# Fitting a minibinder to an archaeal MYM-type domain

A phenylalanine projects from one of the target's helices, next to a strand whose backbone is open for pairing. The target is a MYM-type domain-containing protein from a Candidatus Woesearchaeota archaeon, and the binder is a 71-residue minibinder.

Target sequence: MNDFVKMLDKLSEGEIEQFEKDLKEGYIMRYIERKKEFFKVKDKVCVTCGNNVKDDCFVLIFGEPAIRKKAHFCGTDCLQYFFNKKLRKKHAA

Starting binder: QELEEVPLDELSDSILREGRRAFRRIFREMKKYEGYATLYHIVIQKNARYIFVFTKVNGKIRVRVFRLLLN

A model of the two together, with the target as the first chain:
Amino acid sequence: MNDFVKMLDKLSEGEIEQFEKDLKEGYIMRYIERKKEFFKVKDKVCVTCGNNVKDDCFVLIFGEPAIRKKAHFCGTDCLQYFFNKKLRKKHAA
Amino acid sequence: QELEEVPLDELSDSILREGRRAFRRIFREMKKYEGYATLYHIVIQKNARYIFVFTKVNGKIRVRVFRLLLN
């Protein structure tokens, strides 16, 4: 927790304001509860290769806090591909 | 069964190796991605499930590890 506070000191003004809002609105606790549910996923499919995902896997939460998206991956190769080919923004469409 | 945070210096060498290996492979891509991203890497050990949480904060990637003991 000490290192967490130090990291808060380095956040931008906008990030600090959003974090404070998330804390006051109880978003952090709901976020934790949603994370717990990820570990109970029964039908997990790798978004890159389409194979079923084992219990030991990767889960990526991305996008803005209000519109979060979730993706499962069977391994680091599929995860790297997804970051490089699907999430990398070159320019606004 | 309760999810408890585990300090990195309390993890076994095998669990640390798993987390470090995954981190090395995704670190560059996660740093280059400009949006919000949190990555969970789930590692199963005989009586426990370990969850590595990689969070991007202010351009830096922080790691926290949680353990769920299974009976």

No experiment stands behind the structures or binding outcomes here; all are computed.

At the start, the binder's first helix and following loop cover that phenylalanine, target Phe83, while its first strand pairs with target Cys57, Val59 and Ile61. Each trial mutates the binder and is compared with the working design, the best so far.

## Trial 1: p.Lys46Pro

Q: For predicted binding, is p.Lys46Pro a gain, a loss or neutral?

A: A loss. Binder Lys46 sits in a loop with no lasting target contact, yet the variant cannot be placed reliably. Contacts do not explain this; proline may restrict the loop's backbone. The starting binder remains the working design.

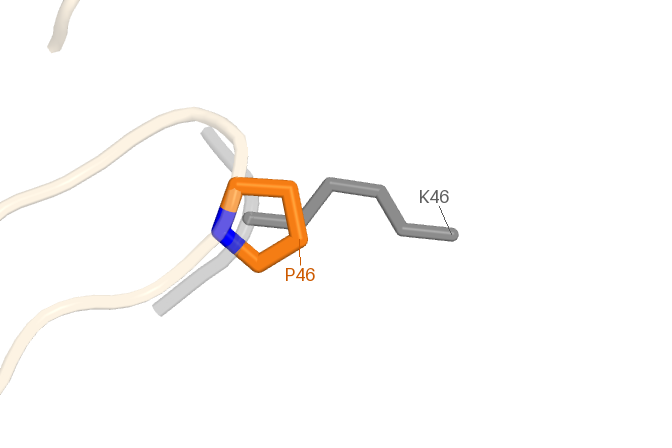
p.Lys46Pro on the earlier pose, with the old side chain gray and the new orange; target residues, blue in close-ups, are too distant to appear. Throughout, dashed lines are the polar contacts of just the one model drawn; some don't hold up in repeat predictions, and the text doesn't count them.

## Trial 2: p.Glu29Leu, p.Lys32Arg, p.Tyr33Leu, p.His41Ile

Q: Say we introduce these four mutations. Is a gain, a loss or no real change in binding predicted?

A: A large loss, with no dependable pose. Binder Glu29 and Tyr33 originally flank target Phe83, Lys32 grazes target Arg88, and His41 rests on target Phe58. Removing rings beside the target's phenylalanines may hurt, but no mutation is isolated. All are dropped.

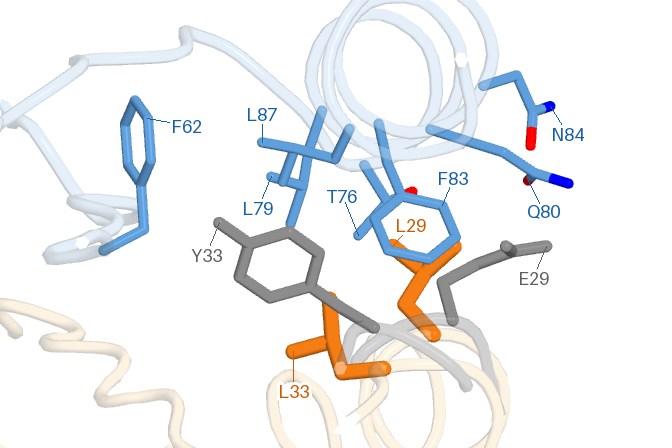
p.Tyr33Leu and p.Glu29Leu with target Gln80, Phe83 and Leu87.

## Trial 3: p.Arg25Gln, p.Ile26Trp, p.Val57Trp, p.Arg62Trp

Q: Tag this variant's predicted binding: better, worse or tie?

A: Far worse, and its placement is uncertain. In the binder's helix, Arg25 forms a salt bridge with target Asp77, which neutral glutamine cannot, and Ile26 touches target Leu79, where tryptophan may be too bulky. Binder positions 57 and 62 have no steady contact beforehand. The set is discarded.

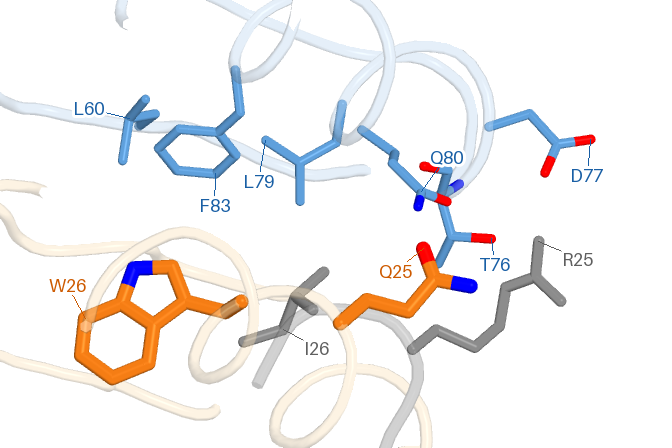
p.Arg25Gln and p.Ile26Trp with target Thr76, Asp77, Leu79 and Gln80.

## Trial 4: p.Asn58Asp

Q: Is predicted binding with p.Asn58Asp stronger or weaker?

A: Neither; about equal. This binder loop position holds no steady target contact with either residue, so the new charge seems to matter little. Asn58 stays.

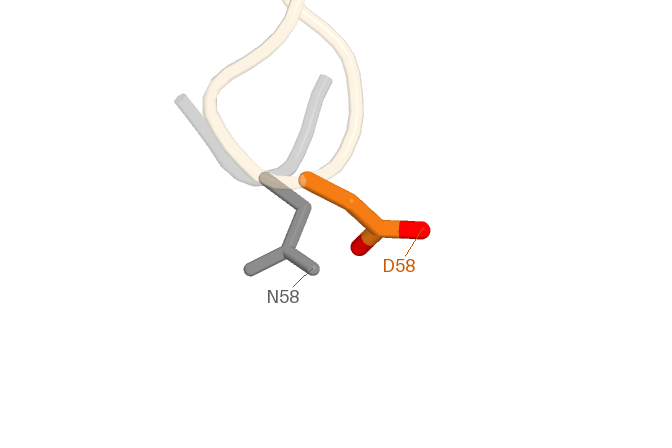
p.Asn58Asp, with the old binder laid onto the new pose and no target residue near enough to draw.

## Trial 5: p.Lys32Arg

Q: Label the predicted effect of p.Lys32Arg on binding: gain, loss or neutral?

A: Neutral. At the end of the binder's helix, lysine only brushes target Arg88, and arginine puts a like charge near it. Binder Glu29 gains a hydrogen bond to target Asn84, perhaps offsetting any repulsion. Lys32 stays.

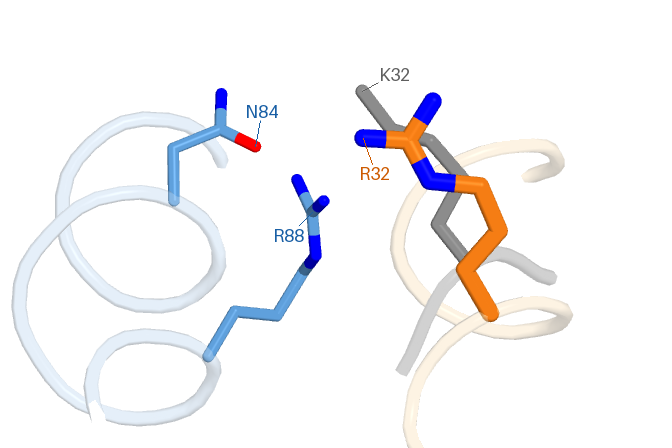
p.Lys32Arg with target Asn84 and Arg88.

## Trial 6: p.Tyr33Arg

Q: Say we make p.Tyr33Arg. Is a gain, a loss or no real change in binding predicted?

A: A large loss. Binder Tyr33, just past the helix, lies against target Phe83 and Leu87; with arginine, no convincing pose emerges. This greasy patch probably suits a ring better than a flexible, charged chain. Tyr33 stays.

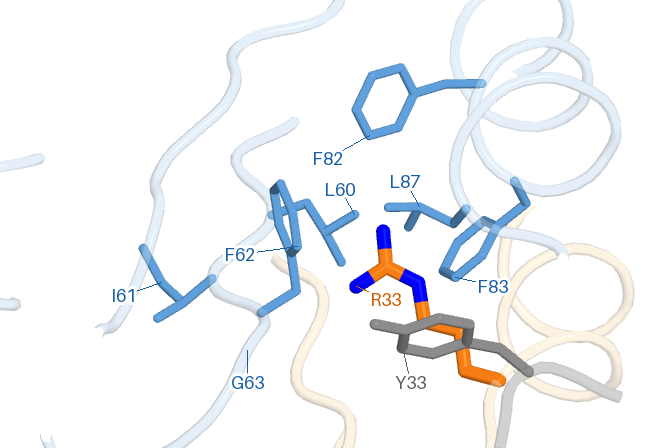
p.Tyr33Arg on the earlier pose, with target Phe62, Phe83 and Leu87.

## Trial 7: p.Glu29Met, p.Ala37Lys, p.Ile42Glu, p.Asn58Val

Q: Better, worse or tie: which tag fits the predicted binding?

A: Far worse, with no trustworthy placement. Binder Ile42 pairs with target Cys57 and touches target Asp56, which could repel a glutamate. The set also replaces binder Glu29 beside target Phe83, enlarges Ala37 near target Ile61, and alters noncontacting Asn58. The cause cannot be separated, and none is kept.

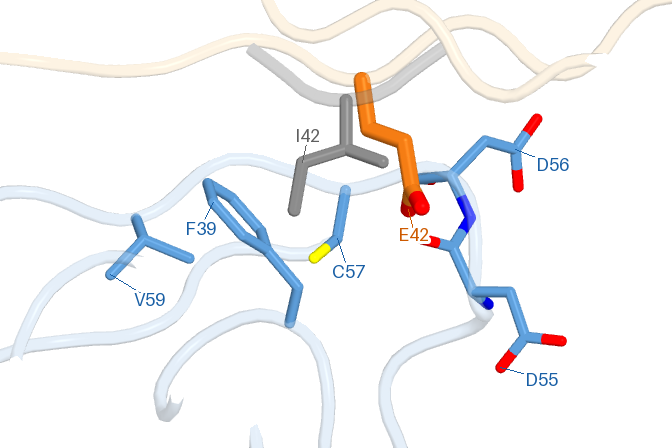
p.Ile42Glu on the earlier pose, with target Asp55, Asp56 and Cys57.

## Trial 8: p.Met30Ile, p.Thr38Ile, p.Ile42Trp, p.Arg62Glu

Q: Are these mutations predicted to make binding stronger or weaker?

A: Much weaker, and the pose is unresolved. Binder Met30 touches target Phe83, Thr38 and Ile42 pair with the target strand, and Arg62 has no steady contact. Tryptophan might crowd the strand pairing, though any of the four could contribute. All are dropped.

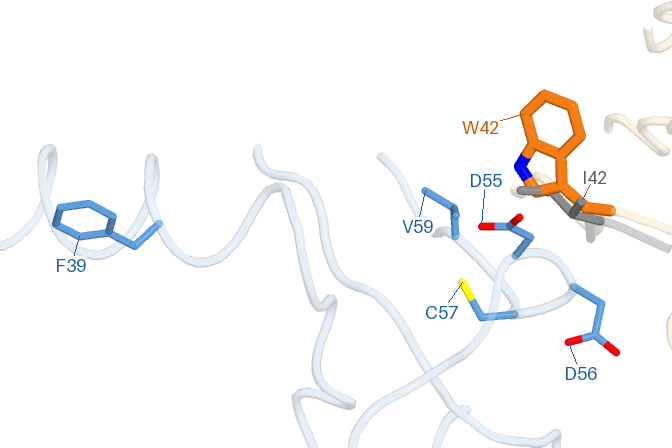
p.Ile42Trp with target Phe39, Asp56, Cys57 and Val59.

## Trial 9: p.Thr38Glu

Q: For predicted binding, is p.Thr38Glu a gain, a loss or neutral?

A: A gain. Binder Thr38 contributes backbone hydrogen bonding to target Ile61. Glutamate keeps this and adds a salt bridge to target Arg34, which binder Tyr40 now also touches. The complementary charge plausibly secures the paired strands. Glu38 enters the working design.

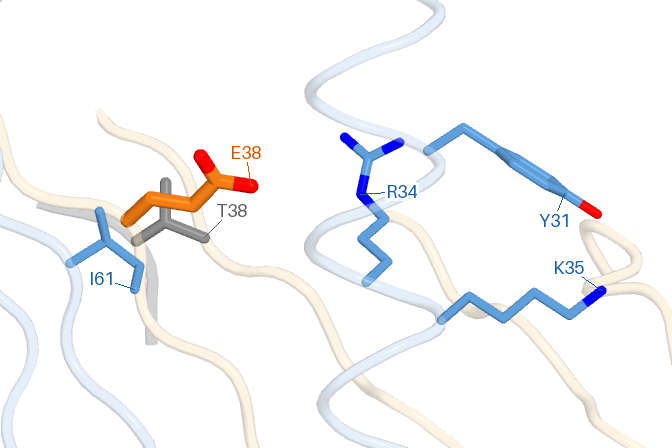
p.Thr38Glu with target Arg34, Lys35 and Ile61.

## Trial 10: p.Met30Ile, p.Glu34Asn, p.Tyr36Phe, p.Tyr40Glu

Q: Say we introduce this set. Is a gain, a loss or no real change in binding predicted?

A: A large loss, and the pose shifts. Binder Glu40 forms a salt bridge with target Arg34 but gives up tyrosine's packing against target Arg34, Val59 and Ile61, possibly a poor trade. Binder Ile30 still meets target Phe83, Phe36 still meets target Ile61, and position 34 remains out of contact. None is kept.

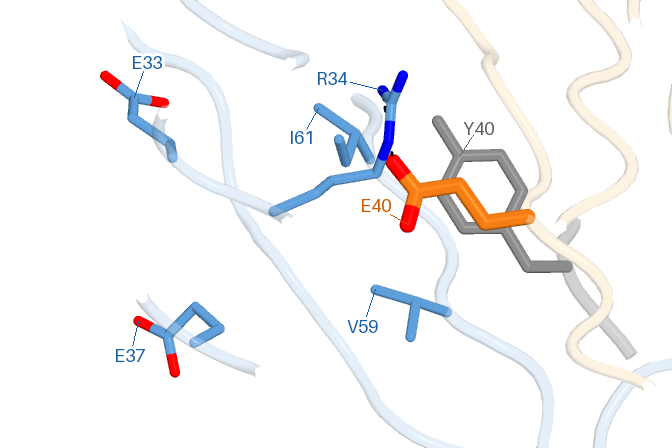
p.Tyr40Glu with target Arg34, Val59 and Ile61.

## Trial 11: p.Ile26Thr

Q: Tag the predicted binding of p.Ile26Thr: better, worse or tie?

A: Tie. Both side chains reach from the binder's helix to target Leu79. Threonine's methyl group apparently preserves enough of that contact. Ile26 stays.

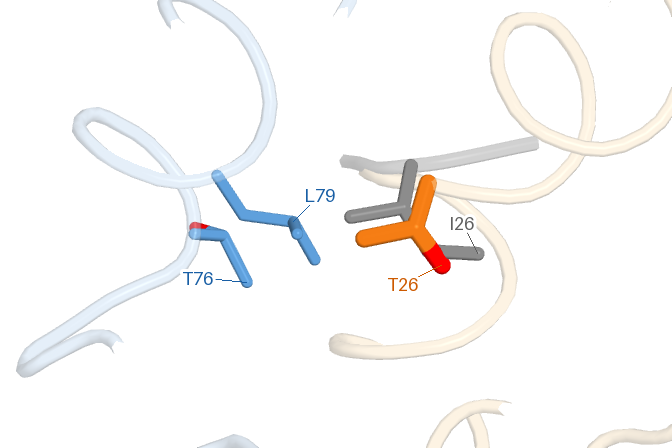
p.Ile26Thr with target Thr76 and Leu79.

## Trial 12: p.Lys32Val, p.Tyr36Trp, p.Tyr40Val, p.Tyr50Ile

Q: Is this variant's predicted binding stronger or weaker?

A: Much weaker, with no reliable pose. Valine probably cannot span target Arg34, Val59 and Ile61 as binder Tyr40 does. However, binder Lys32, against target Leu87, and Tyr36, against target Ile61 and Arg68, also change, as does noncontacting Tyr50. The set is discarded.

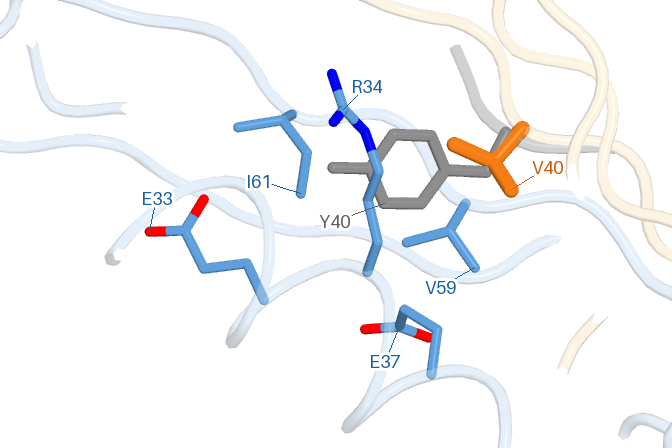
p.Tyr40Val on the earlier pose, with target Arg34, Val59 and Ile61.

## Trial 13: p.Leu39Phe

Q: Label the predicted effect of p.Leu39Phe on binding: gain, loss or neutral?

A: A large loss. On the binder's first strand, Leu39 nestles among target Phe58, Leu60 and Leu79; with phenylalanine, the binder finds no dependable position. The pocket likely has too little room for a rigid ring. Leu39 stays.

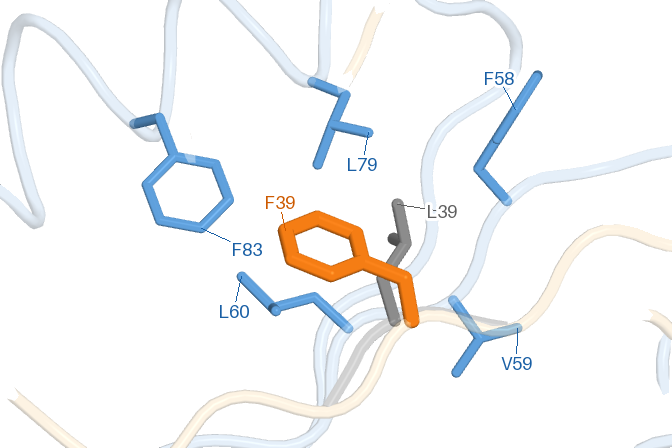
p.Leu39Phe with target Phe58, Leu60 and Leu79.

## Trial 14: p.Ile26Leu, p.Leu39Phe, p.Tyr50Gln, p.Leu68Phe

Q: Say we combine these mutations. Is a gain, a loss or no real change in binding predicted?

A: A large loss, again without a credible pose. Binder Phe39 alone suffices for that. Changing binder Ile26 beside target Leu79, Leu68 beside target Phe38, and noncontacting Tyr50 brings no rescue. All are dropped.

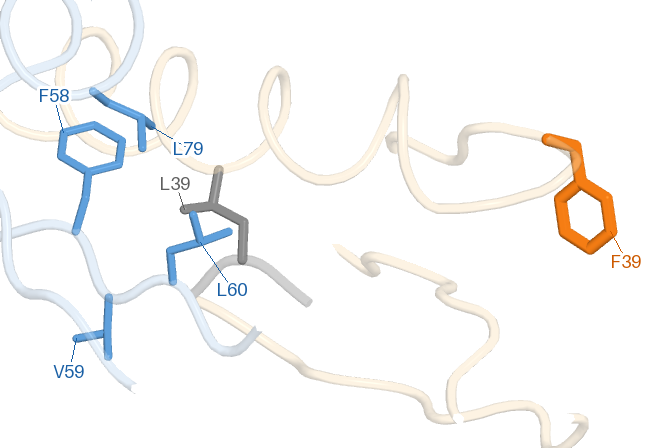
p.Leu39Phe on the earlier pose, with target Phe58, Leu60 and Leu79.

## Trial 15: p.Phe27Arg, p.Lys32Glu, p.Val43Ile, p.Ile44Gln

Q: Better, worse or tie: which tag fits the predicted binding?

A: Better. Binder Gln44 keeps isoleucine's contact with target Asp55 and adds a hydrogen bond, involving backbone, to target Asp56. A polar residue may suit this acidic loop. Binder position 32 loses touch with target Leu87, 43 still grazes target Asp56, and 27 stays out of contact. Binder Glu29 and Tyr33 gain hydrogen bonds to target Gln80 and Gly63, respectively. Credit cannot be divided, and all four join the working design.

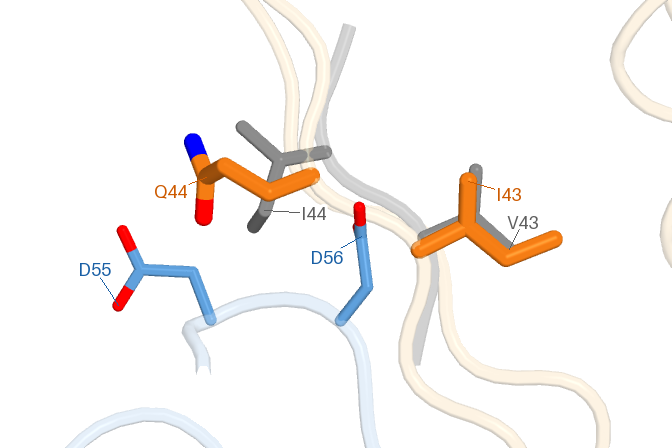
p.Ile44Gln and p.Val43Ile with target Asp55 and Asp56.

## Trial 16: p.Glu29Gln, p.Tyr33Gln, p.Glu38Ala, p.Ile43Val

Q: Are these mutations predicted to make binding stronger or weaker?

A: Much weaker, with no settled pose. Binder Glu29 and Tyr33 both contact target Phe83 beforehand, and losing the ring echoes trial 6. Binder Ala38 removes a previously helpful glutamate, although its salt bridge is absent from the current working model; Val43 restores the original residue. No single cause is established, and none is kept.

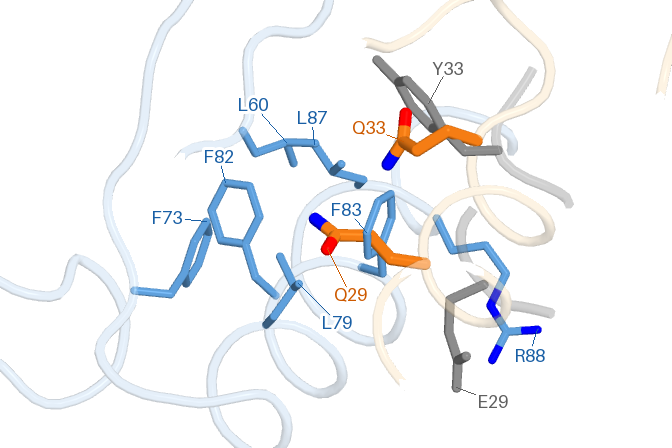
p.Tyr33Gln and p.Glu29Gln on the earlier pose, with target Phe83 and Leu87.

## Trial 17: p.Ile26Met, p.Tyr36Trp, p.Ala37Gly, p.Lys60Arg

Q: For predicted binding, is this variant a gain, a loss or neutral?

A: A gain. Binder Trp36 trades tyrosine's contacts with target Ile61 and Arg68 for the hydrophobic cluster of target Leu60, Phe62, Phe83 and Leu87. Binder Gly37 pairs with target Ile61, which alanine only grazed. Binder Met26 extends isoleucine's reach to target Gln80 and Phe83, while Arg60 makes no steady contact.

Elsewhere, binder Glu32 gains a salt bridge to target Lys89, and Met30 leaves target Phe83. Fuller hydrophobic packing may explain the gain, but Trp36 also appears in trial 12's loss, so context seems to matter. All four are carried forward.

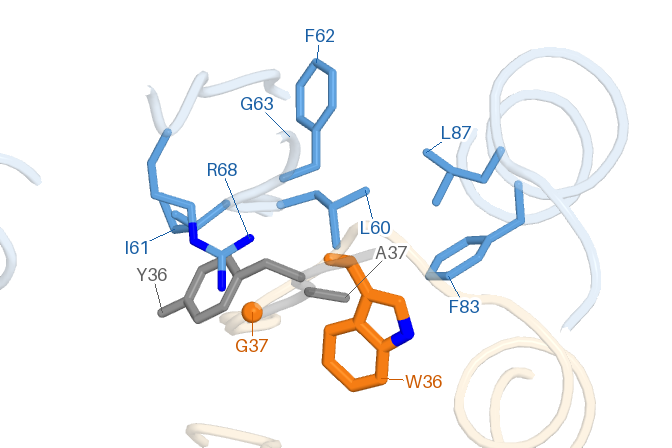
p.Tyr36Trp and p.Ala37Gly with target Leu60, Ile61, Phe62, Phe83 and Leu87.

## Trial 18: p.Leu3Arg, p.Tyr33Trp, p.Trp36Phe, p.His41Tyr

Q: Say we introduce these four. Is a gain, a loss or no real change in binding predicted?

A: A loss. Binder Trp33 moves toward target Leu60 and Phe62, giving up tyrosine's hydrogen bond to target Asn84, while the smaller Phe36 loses target Phe62 and Leu87. Binder Arg3 brings a like charge near target Lys35, which leucine simply touched; Tyr41 still meets target Phe58. Backbone bonds to target Arg88 and Lys90 also disappear, suggesting a poorer loop fit. None is kept.

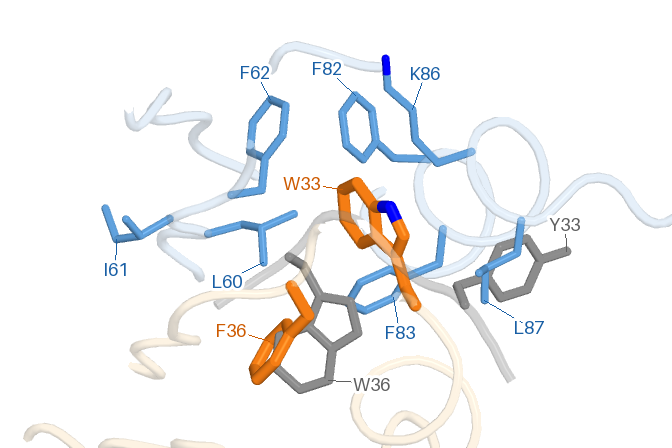
p.Tyr33Trp and p.Trp36Phe with target Leu60, Phe62, Phe83 and Leu87.

## The final design

The best design is that of trial 17, which also carries the mutations from trials 9 and 15. Its predicted binding is far better than the starting binder's, and its interface is modelled with confidence.

Final binder: QELEEVPLDELSDSILREGRRAFRRMRREMKEYEGWGELYHIIQQKNARYIFVFTKVNGRIRVRVFRLLLN

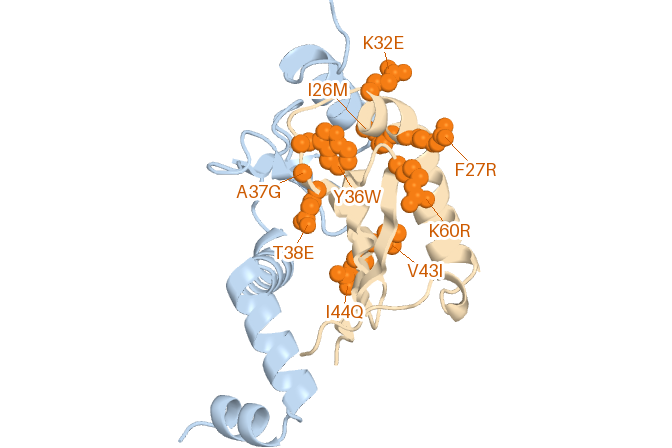
The final complex, with the target pale blue, the binder pale orange and side chains that differ from the start as orange spheres.

## What this target wants

The predictions favor a binder strand paired with target Cys57, Val59 and Ile61, beside hydrophobic cover for target Phe83. Single mutations give the firmest guidance on the binder: leucine at 39 for the pocket, tyrosine at 33 against target Phe83 and Leu87, and glutamate at 38 facing target Arg34.

Grouped mutations more tentatively favor binder Trp36 with Gly37 at the hydrophobic cluster, flexible Met26 against the target helix, aromatic Tyr40 across the strand, and polar Gln44 at the acidic loop. The final model also pairs binder Arg25 with target Asp77 and binder Glu32 with target Lys89.

In the binder, the predictions argue against phenylalanine at 39, arginine at 33 and proline at 46, and, less certainly, against trading the ring at 40 for a small or charged side chain.